Designing a nanobody against a YafQ family toxin

How can a nanobody grip a surface that mixes charged side chains with hydrophobic ones? This site, on a type II toxin-antitoxin system YafQ family toxin from Bacteroidales, is largely helical, and its glutamates and lysines lie among nonpolar residues. A binder must fit that shape while compensating any polar group it takes away from water.

Target sequence: MKEIRKTSQFKKDYKRFKNDKEFIATLMGIVKLLAEGNQIPEEYNPHPLKGNWKNFMECHVENDTLLIWFDKENDRIELVRLGSHSELFGKGRKR

Starting nanobody: EVQLVESGGGVVQPGGSLRLSCVASRITVSDRSMAWYRQTPGNQRDWLATIGLFDVTAYADSVKGRFTVSRDNAKNTVYLQMNSLRPEDTALYYCRDKRENYWGQGTLVTVSS

Structure prediction before any mutation:
């Protein structure tokens, strides 16, 4: 079972979702699959990122809500970002 | 193309129990976060319960302890076990995968003396 770590920015991103119990149930299911080293179903479109985000993974938790993580080879998953595509990529100032 | 068919509704006395079923086609319920909602006339649909990946569940405060969501992957079916029913539970009940833009016909539950 892999260790789950959360960046400071992920913790900030998470705050606006914390009271949405339905969303959190979906998110925690995905995070548990990551911790077990299991595949995320293709319906969530898991894939590696490109460009400035090389070596990061993303999936679609809901329609336009992305989870970004980094899978470290030392049995660690680092949750990096949670939010819409435009929030994470569209402005270019959020790193 | 995706179809979700709810059933198991009916008339029941206060304090009674019902089990609702939601049979899915064109999606695999074990690969989805599946949820139950209910609606009374003139009101928004209220979220009740979710069963997500890895069987992670969550419940609205109004039904926690009385309702249980589960699924049978071999039958591609999601269930809502409703216990200790109250007159205010009278509603049209829906199941849904939030990723699909689809609402079925629902199944009517009436809790009445």
């Amino acid at each position: 079972m892999k260790e789950i770590r959360k960046t400071s920015q992920f913790k900030k991103d998470y705050k606006r979702f914390k009271n949405d119990k339905e969303f959190i149930a979906t998110l925690m299911g995905i995070v548990k699959l990551l911790a077990e080293g299991n595949q995320i179903p293709e319906e969530y479109n898991p894939h590696p990122l490109k460009g400035n985000w090389k070596n990061f993974m993303e999936c679609h938790v809901e329609n336009d809500t992305l989870l970004i993580w980094f899978d470290k080879e030392n049995d660690r998953i680092e949750l990096v970002r949670l939010g819409s595509h435009s929030e994470l990529f569209g402005k270019g100032r959020k790193r | 193309e995706v179809q979700l068919v709810e059933s198991g509704g009916g008339v029941v006395q206060p304090g009674g129990s019902l089990r609702l079923s939601c049979v899915a086609s064109r999606i695999t319920v074990s690969d989805r976060s599946m949820a139950w909602y209910r609606q009374t006339p003139g009101n928004q649909r209220d979220w009740l319960a979710t069963i997500g990946l890895f069987d992670v569940t969550a419940y609205a405060d109004s039904v926690k302890g009385r309702f249980t969501v589960s699924r049978d992957n071999a039958k591609n079916t999601v269930y809502l076990q409703m216990n200790s029913l109250r007159p205010e539970d009278t509603a049209l009940y829906y199941c849904r995968d939030k990723r699909e833009n689809y609402w079925g016909q629902g199944t009517l539950v009436t809790v009445s003396s």

The structures and outcomes that follow are computed by a structural model, and none has been checked by experiment. Residues are numbered sequentially along each chain, without an antibody numbering scheme. Every mutation is in the binder, and each mutant is built from and compared with the running best, initially the starting nanobody.

1. What does S33A do in CDR1? Prediction: it greatly diminishes binding. The binder's S33 packs against and hydrogen-bonds to target T26, while its backbone bonds to target Y44. Alanine lacks the hydroxyl, which may be the important loss, but the mutant has no reliable pose to inspect.

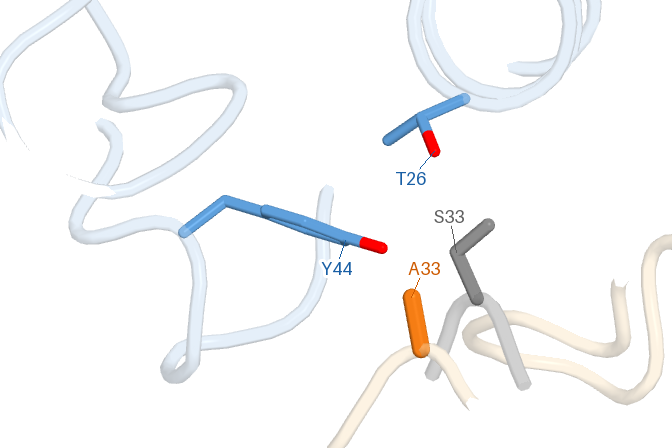
S33A beside target T26 and Y44, with the old side chain gray, the new one orange and target residues blue. The close-ups each come from a single predicted structure, whose polar contacts are dashed; the text counts only contacts that most of the models share.

2. What about S33T, which keeps a hydroxyl? Prediction: this mutant binds much more weakly. The model cannot place it with confidence. Threonine could in principle bond to target T26 as serine does, so its extra methyl group may crowd the spot or misdirect the hydroxyl.

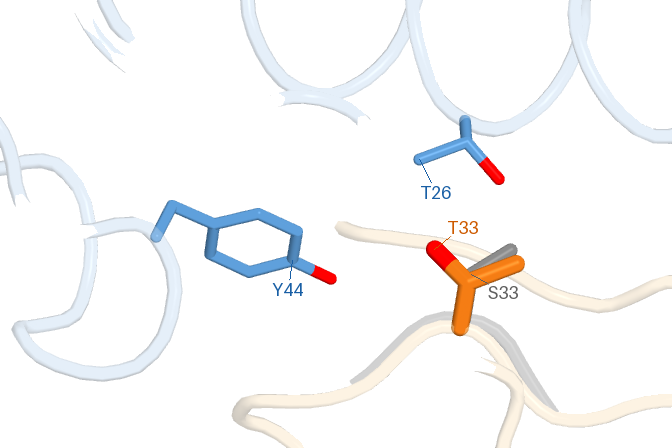
S33T, laid onto the earlier design's pose, with target T26 and Y44.

3. How does S33G, which removes the side chain, compare? Prediction: binding is sharply diminished. Again no dependable pose emerges. Glycine offers target T26 no hydroxyl and may also loosen the backbone that meets target Y44. The starting design remains the running best.

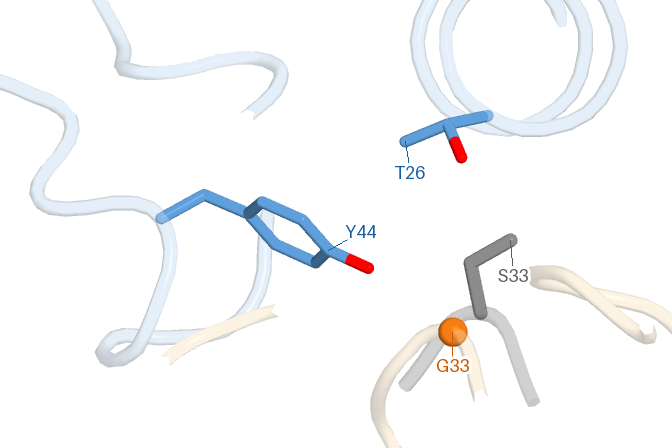
S33G with target T26 and Y44.

4. What follows from adding a methyl group in CDR2 with G52A? Prediction: a large boost to binding. The glycine has no consistent contact with the toxin, whereas alanine rests against target A25. It plausibly fills a small gap over the helix and may steady the loop. G52A enters the running best.

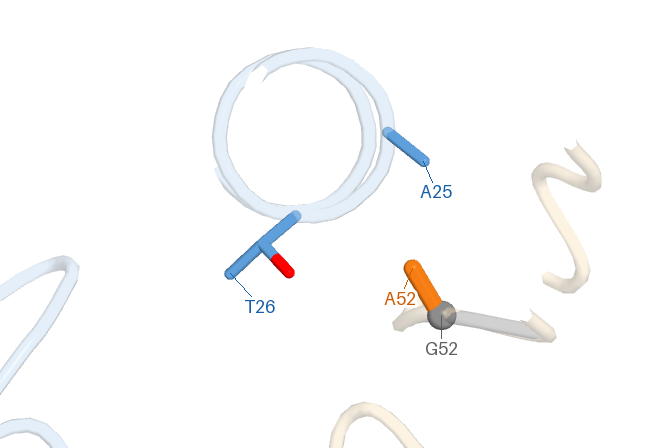
G52A with target A25 and T26.

5. Does it matter which positive residue CDR1 carries, as in R32K? Prediction: the lysine mutant binds far more weakly. Arginine lies against target E43; lysine does too and adds a salt bridge, while binder K98 gains contact with target E22. These apparent gains do not explain the result, and they show why a new salt bridge is no guarantee of improvement.

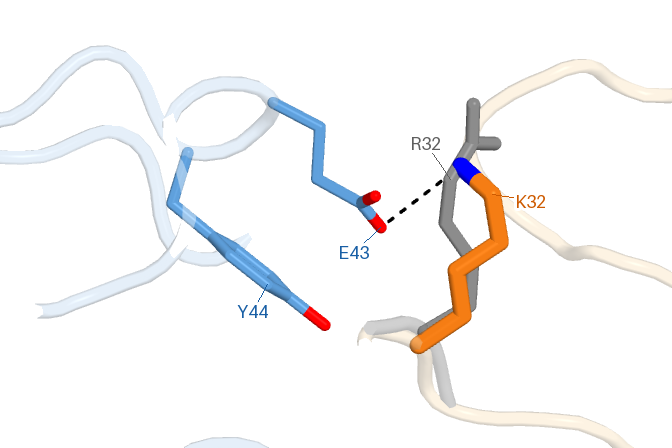
R32K with target E43 and Y44.

6. What happens when L53Q puts an amide in CDR2? Prediction: binding is strongly diminished. Leucine sits in a hydrophobic patch formed by target G29, I30, L33, P41 and Y44. The mutant's pose is uncertain, but a polar amide would probably give up water there and find few partners in return.

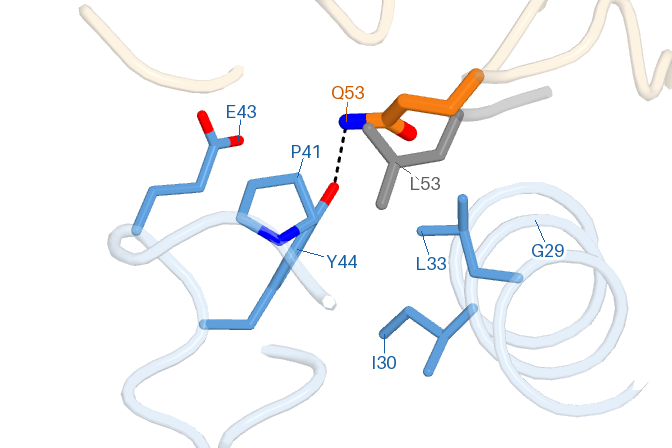
L53Q with target G29, I30, L33, P41, E43 and Y44.

7. How does S33A fare now that G52A is present? Prediction: the mutant binds more weakly. This time there is a pose to read. Alanine still touches target T26 and keeps the backbone bond to target Y44, but the hydrogen bond to T26 is gone, which points to the hydroxyl as serine's useful feature.

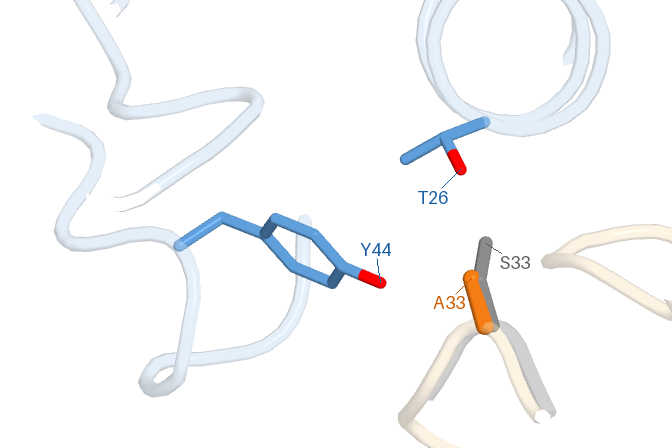
S33A in the G52A background, with target T26 and Y44.

8. What does an aromatic ring do at position 53, in L53F? Prediction: it diminishes binding. Phenylalanine touches the same patch as leucine, yet binder R32 loses contact with target E43, binder V56 leaves target M28, and binder R99 loses its bond to the backbone of target H60. The larger ring seems to fit at the expense of other parts of the interface.

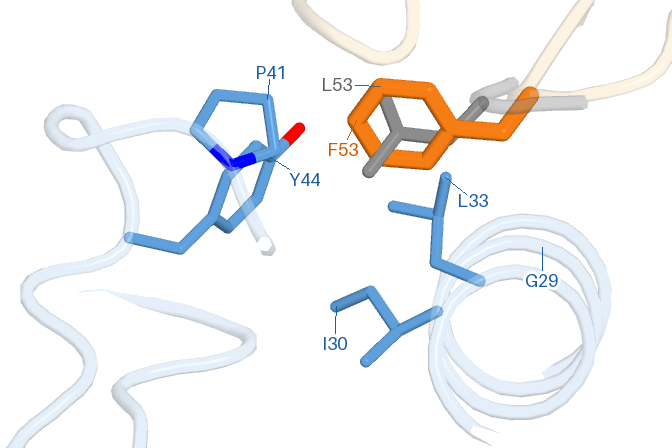
L53F with target G29, I30, L33, P41 and Y44.

9. What is the effect of R99L in CDR3? Prediction: binding is about unchanged. Arginine's hydrogen bonds to the backbone of target E43 and H60 give way to leucine packing against target E43 and Y44. Binder W47 and K98 gain contacts with target E22, while binder R32, S33 and K98 lose packing on target E43, T26 and E62, respectively. Gains and losses may cancel, and the mutation is not kept.

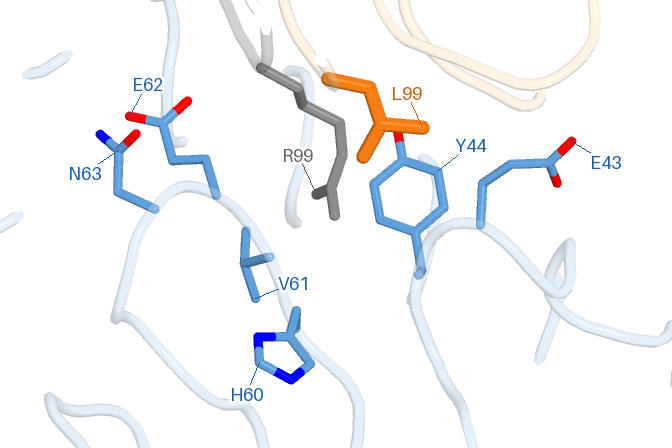
R99L with target E43, Y44 and H60 to N63.

10. What comes of A52H, a larger residue in CDR2? Prediction: much weaker binding. Alanine's methyl group already touches target A25, and the histidine mutant finds no convincing pose. Together with the glycine result, this suggests a space big enough for a methyl group but too tight for a ring.

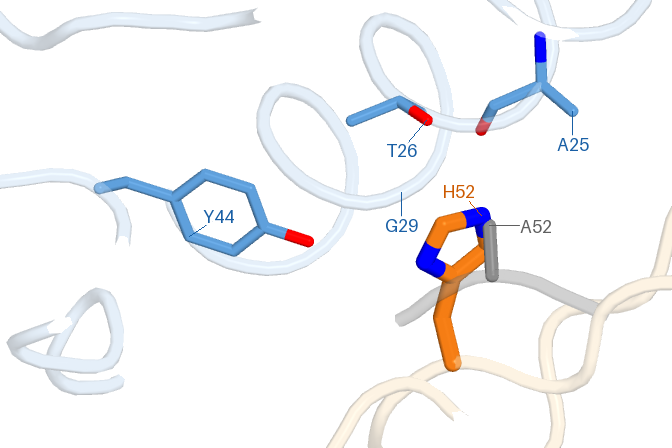
A52H with target A25, T26, G29 and Y44.

11. How does the flexible, unbranched side chain of L53M perform? Prediction: the mutant binds more weakly. Methionine keeps leucine's contacts with target G29, I30, L33 and Y44 but misses P41, and binder K98 stops packing on target E62. Being hydrophobic is apparently not enough; leucine's branched shape probably matches the patch better.

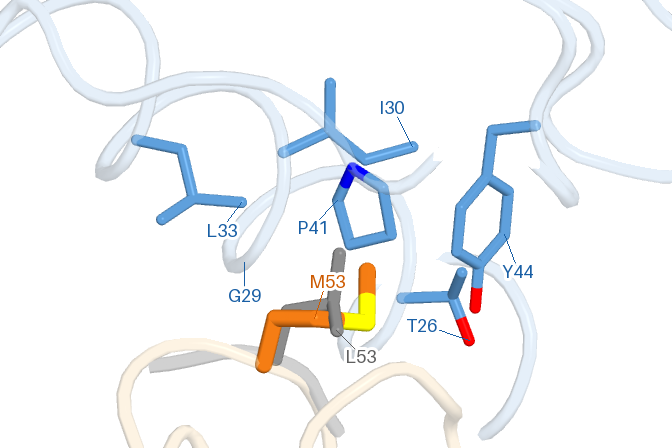
L53M with target T26, G29, I30, L33, P41 and Y44.

12. What does removing a negative charge from CDR1 with D31G do? Prediction: it diminishes binding. Aspartate sits close to the like charge of target E43, but it also packs on target P41. Glycine only grazes target P41, E43 and Y44. Lost packing or a floppier loop may outweigh any relief from repulsion.

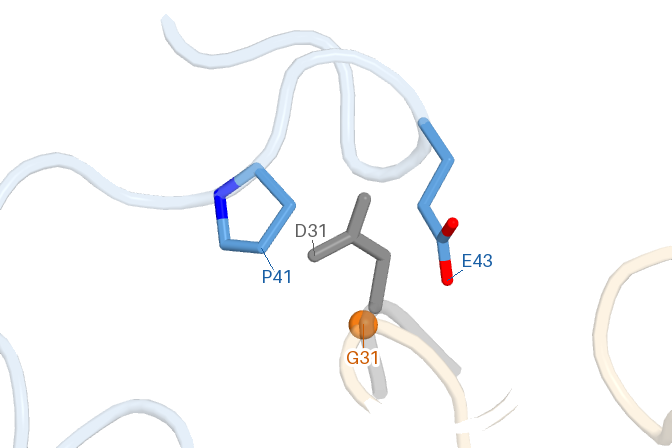
D31G with target P41 and E43.

13. And what does reversing that charge with D31R do? Prediction: it boosts binding. Arginine keeps the contact with target P41, lies along target E43 and forms a salt bridge with it, although binder S33 no longer packs on target T26. Unlike glycine, it replaces repulsion with attraction while still covering the surface, which likely explains the gain. D31R joins G52A in the running best.

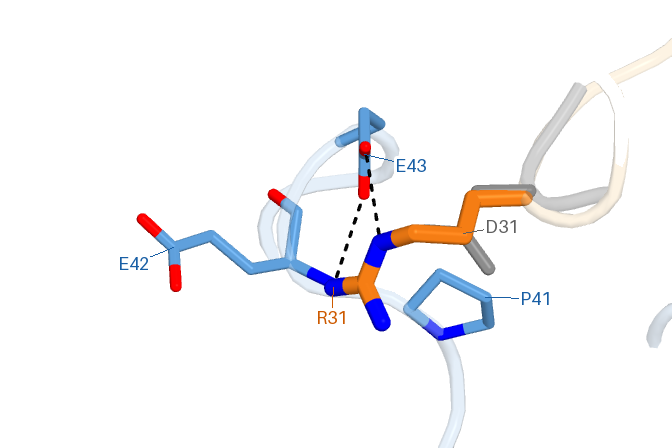
D31R with target P41, E42 and E43.

14. What does S33A do with arginine at position 31? Prediction: binding is diminished once more. The backbone bond to target Y44 survives, and the hydrogen bond to target T26 disappears. Serine has no packing contact to lose in this background, which strengthens the case for its hydroxyl.

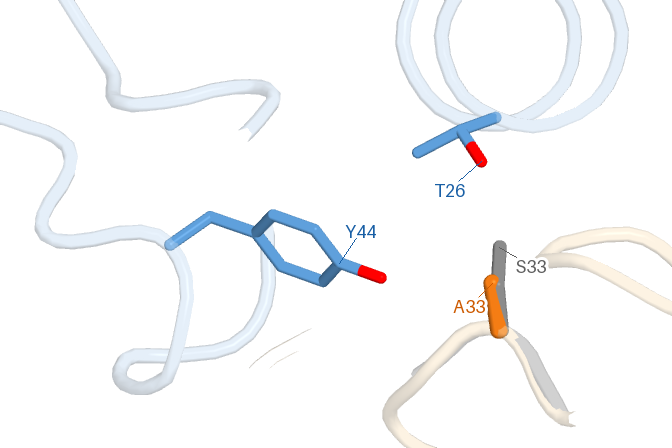
S33A in the G52A+D31R background, with target T26 and Y44.

15. How does R99Y change the picture in CDR3? Prediction: the mutant binds more weakly. In the running best, arginine bonds to the backbone of target E43, H60 and V61 and packs on target E43 and Y44. Tyrosine keeps only the interactions with E43. Its rigid ring may be unable either to reach the other backbone groups or to settle against Y44.

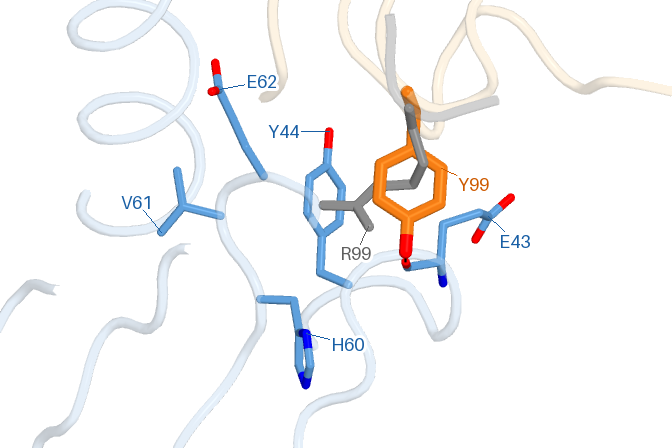
R99Y with target E43, Y44 and H60 to E62.

16. What if the position stays positive, with R99K? Prediction: binding holds roughly level. Lysine gives up arginine's hydrogen bonds to the target backbone but still packs on target E43 and Y44. Those bonds therefore seem to bring little net benefit, perhaps because water satisfies the same groups about as well. Arginine stays for now.

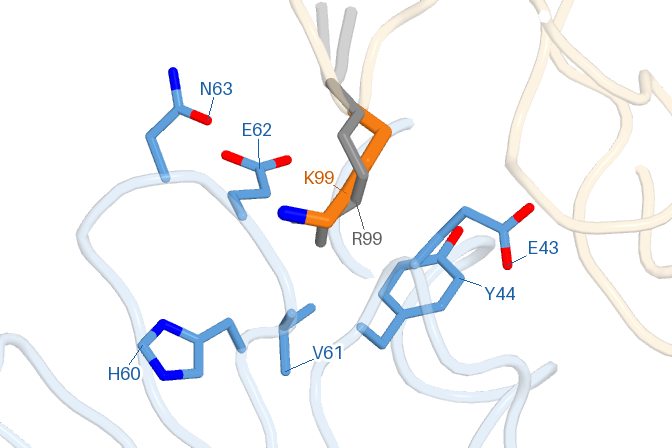
R99K with target E43, Y44 and H60 to N63.

17. What does R99L do alongside G52A+D31R? Prediction: this mutant binds more tightly. Leucine drops the backbone bonds and keeps the packing on target E43 and Y44, while binder W47 gains a hydrogen bond to target E22 and binder N101 gains one to target N63. The same mutation was neutral before D31R, so its value appears to depend on context; possibly, with R31 pairing with target E43, another positive charge nearby is less useful. R99L is carried forward.

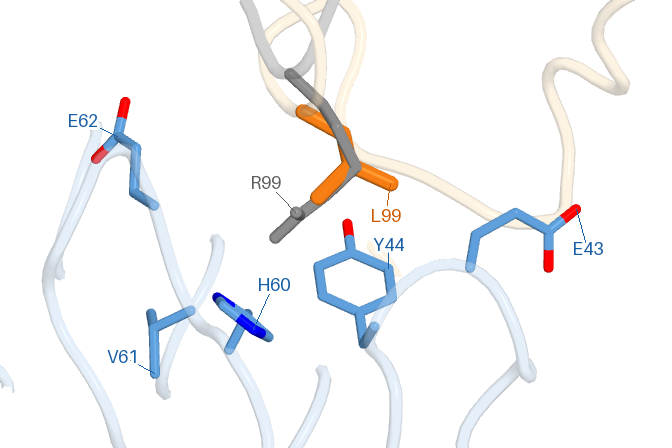
R99L in the G52A+D31R background, with target E43, Y44 and H60 to E62.

18. What results from placing a charge in CDR2 with L53R? Prediction: a steep drop in binding. Leucine here contacts target G29, L33, P41 and Y44, and the arginine mutant yields no trustworthy pose. As with glutamine, burying a polar group in this patch is probably costly, and arginine adds bulk as well.

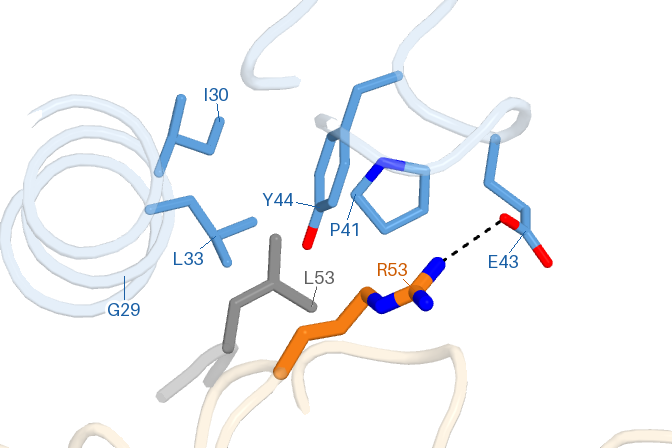
L53R with target G29, I30, L33, P41, E43 and Y44.

19. What does enlarging a hydrophobic CDR2 residue with V56F do? Prediction: it diminishes binding. Phenylalanine retains valine's contacts with target A25, M28 and K32, and both it and binder F54 now reach target G29. However, binder R32 and S33 lose their interactions with target Y44, and binder L53 leaves target P41. The ring may tilt the nanobody, trading local packing for contacts elsewhere.

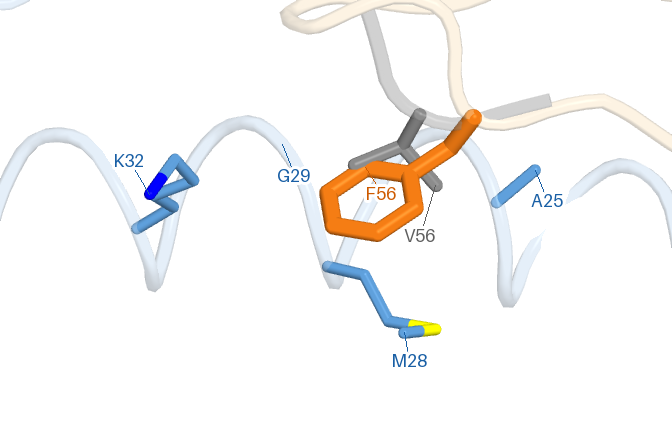
V56F with target A25, M28, G29 and K32.

The best design overall is G52A+D31R+R99L. It is predicted to bind much more tightly than the starting nanobody, and its interface is modelled with confidence.

Final sequence: EVQLVESGGGVVQPGGSLRLSCVASRITVSRRSMAWYRQTPGNQRDWLATIALFDVTAYADSVKGRFTVSRDNAKNTVYLQMNSLRPEDTALYYCRDKLENYWGQGTLVTVSS

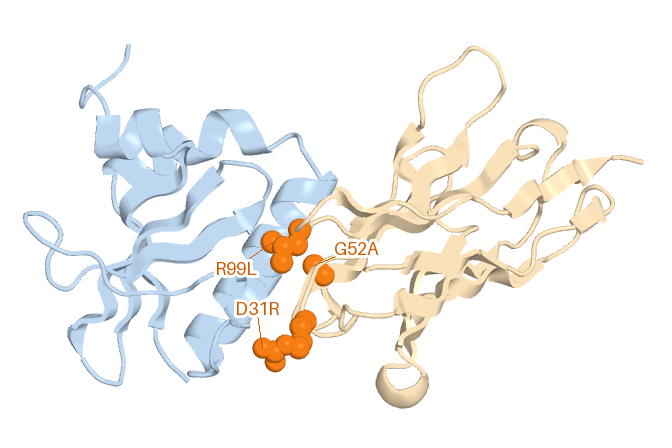
The final complex, with the target pale blue, the binder pale orange and the side chains that differ from the start as orange spheres.

So what does this target want from a binder? The predictions favor closely sized side chains against its helix and hydrophobic patch: alanine at binder position 52 on target A25, leucine at 53 among target G29, L33, P41 and Y44, and valine at 56 against target A25, M28 and K32. They favor serine at 33, whose hydroxyl meets target T26 and whose backbone meets target Y44.

Around target E43 and Y44, the favored combination is arginine at binder positions 31 and 32, with leucine at 99 once R31 is present. Other modelled contacts were never varied, so their worth is untested: binder Y37, W47, T50 and K98 surround target E22, K98 also pairs with target E62, binder D61 pairs with target K21, and binder F54 covers target K32, L33 and E36.

The predictions argue against rings at binder positions 52, 53, 56 and 99, polar residues or methionine at 53, glycine at 31, lysine at 32, and alanine, threonine or glycine at 33. Above all, they favor judging each new contact by what happens to the rest of the interface.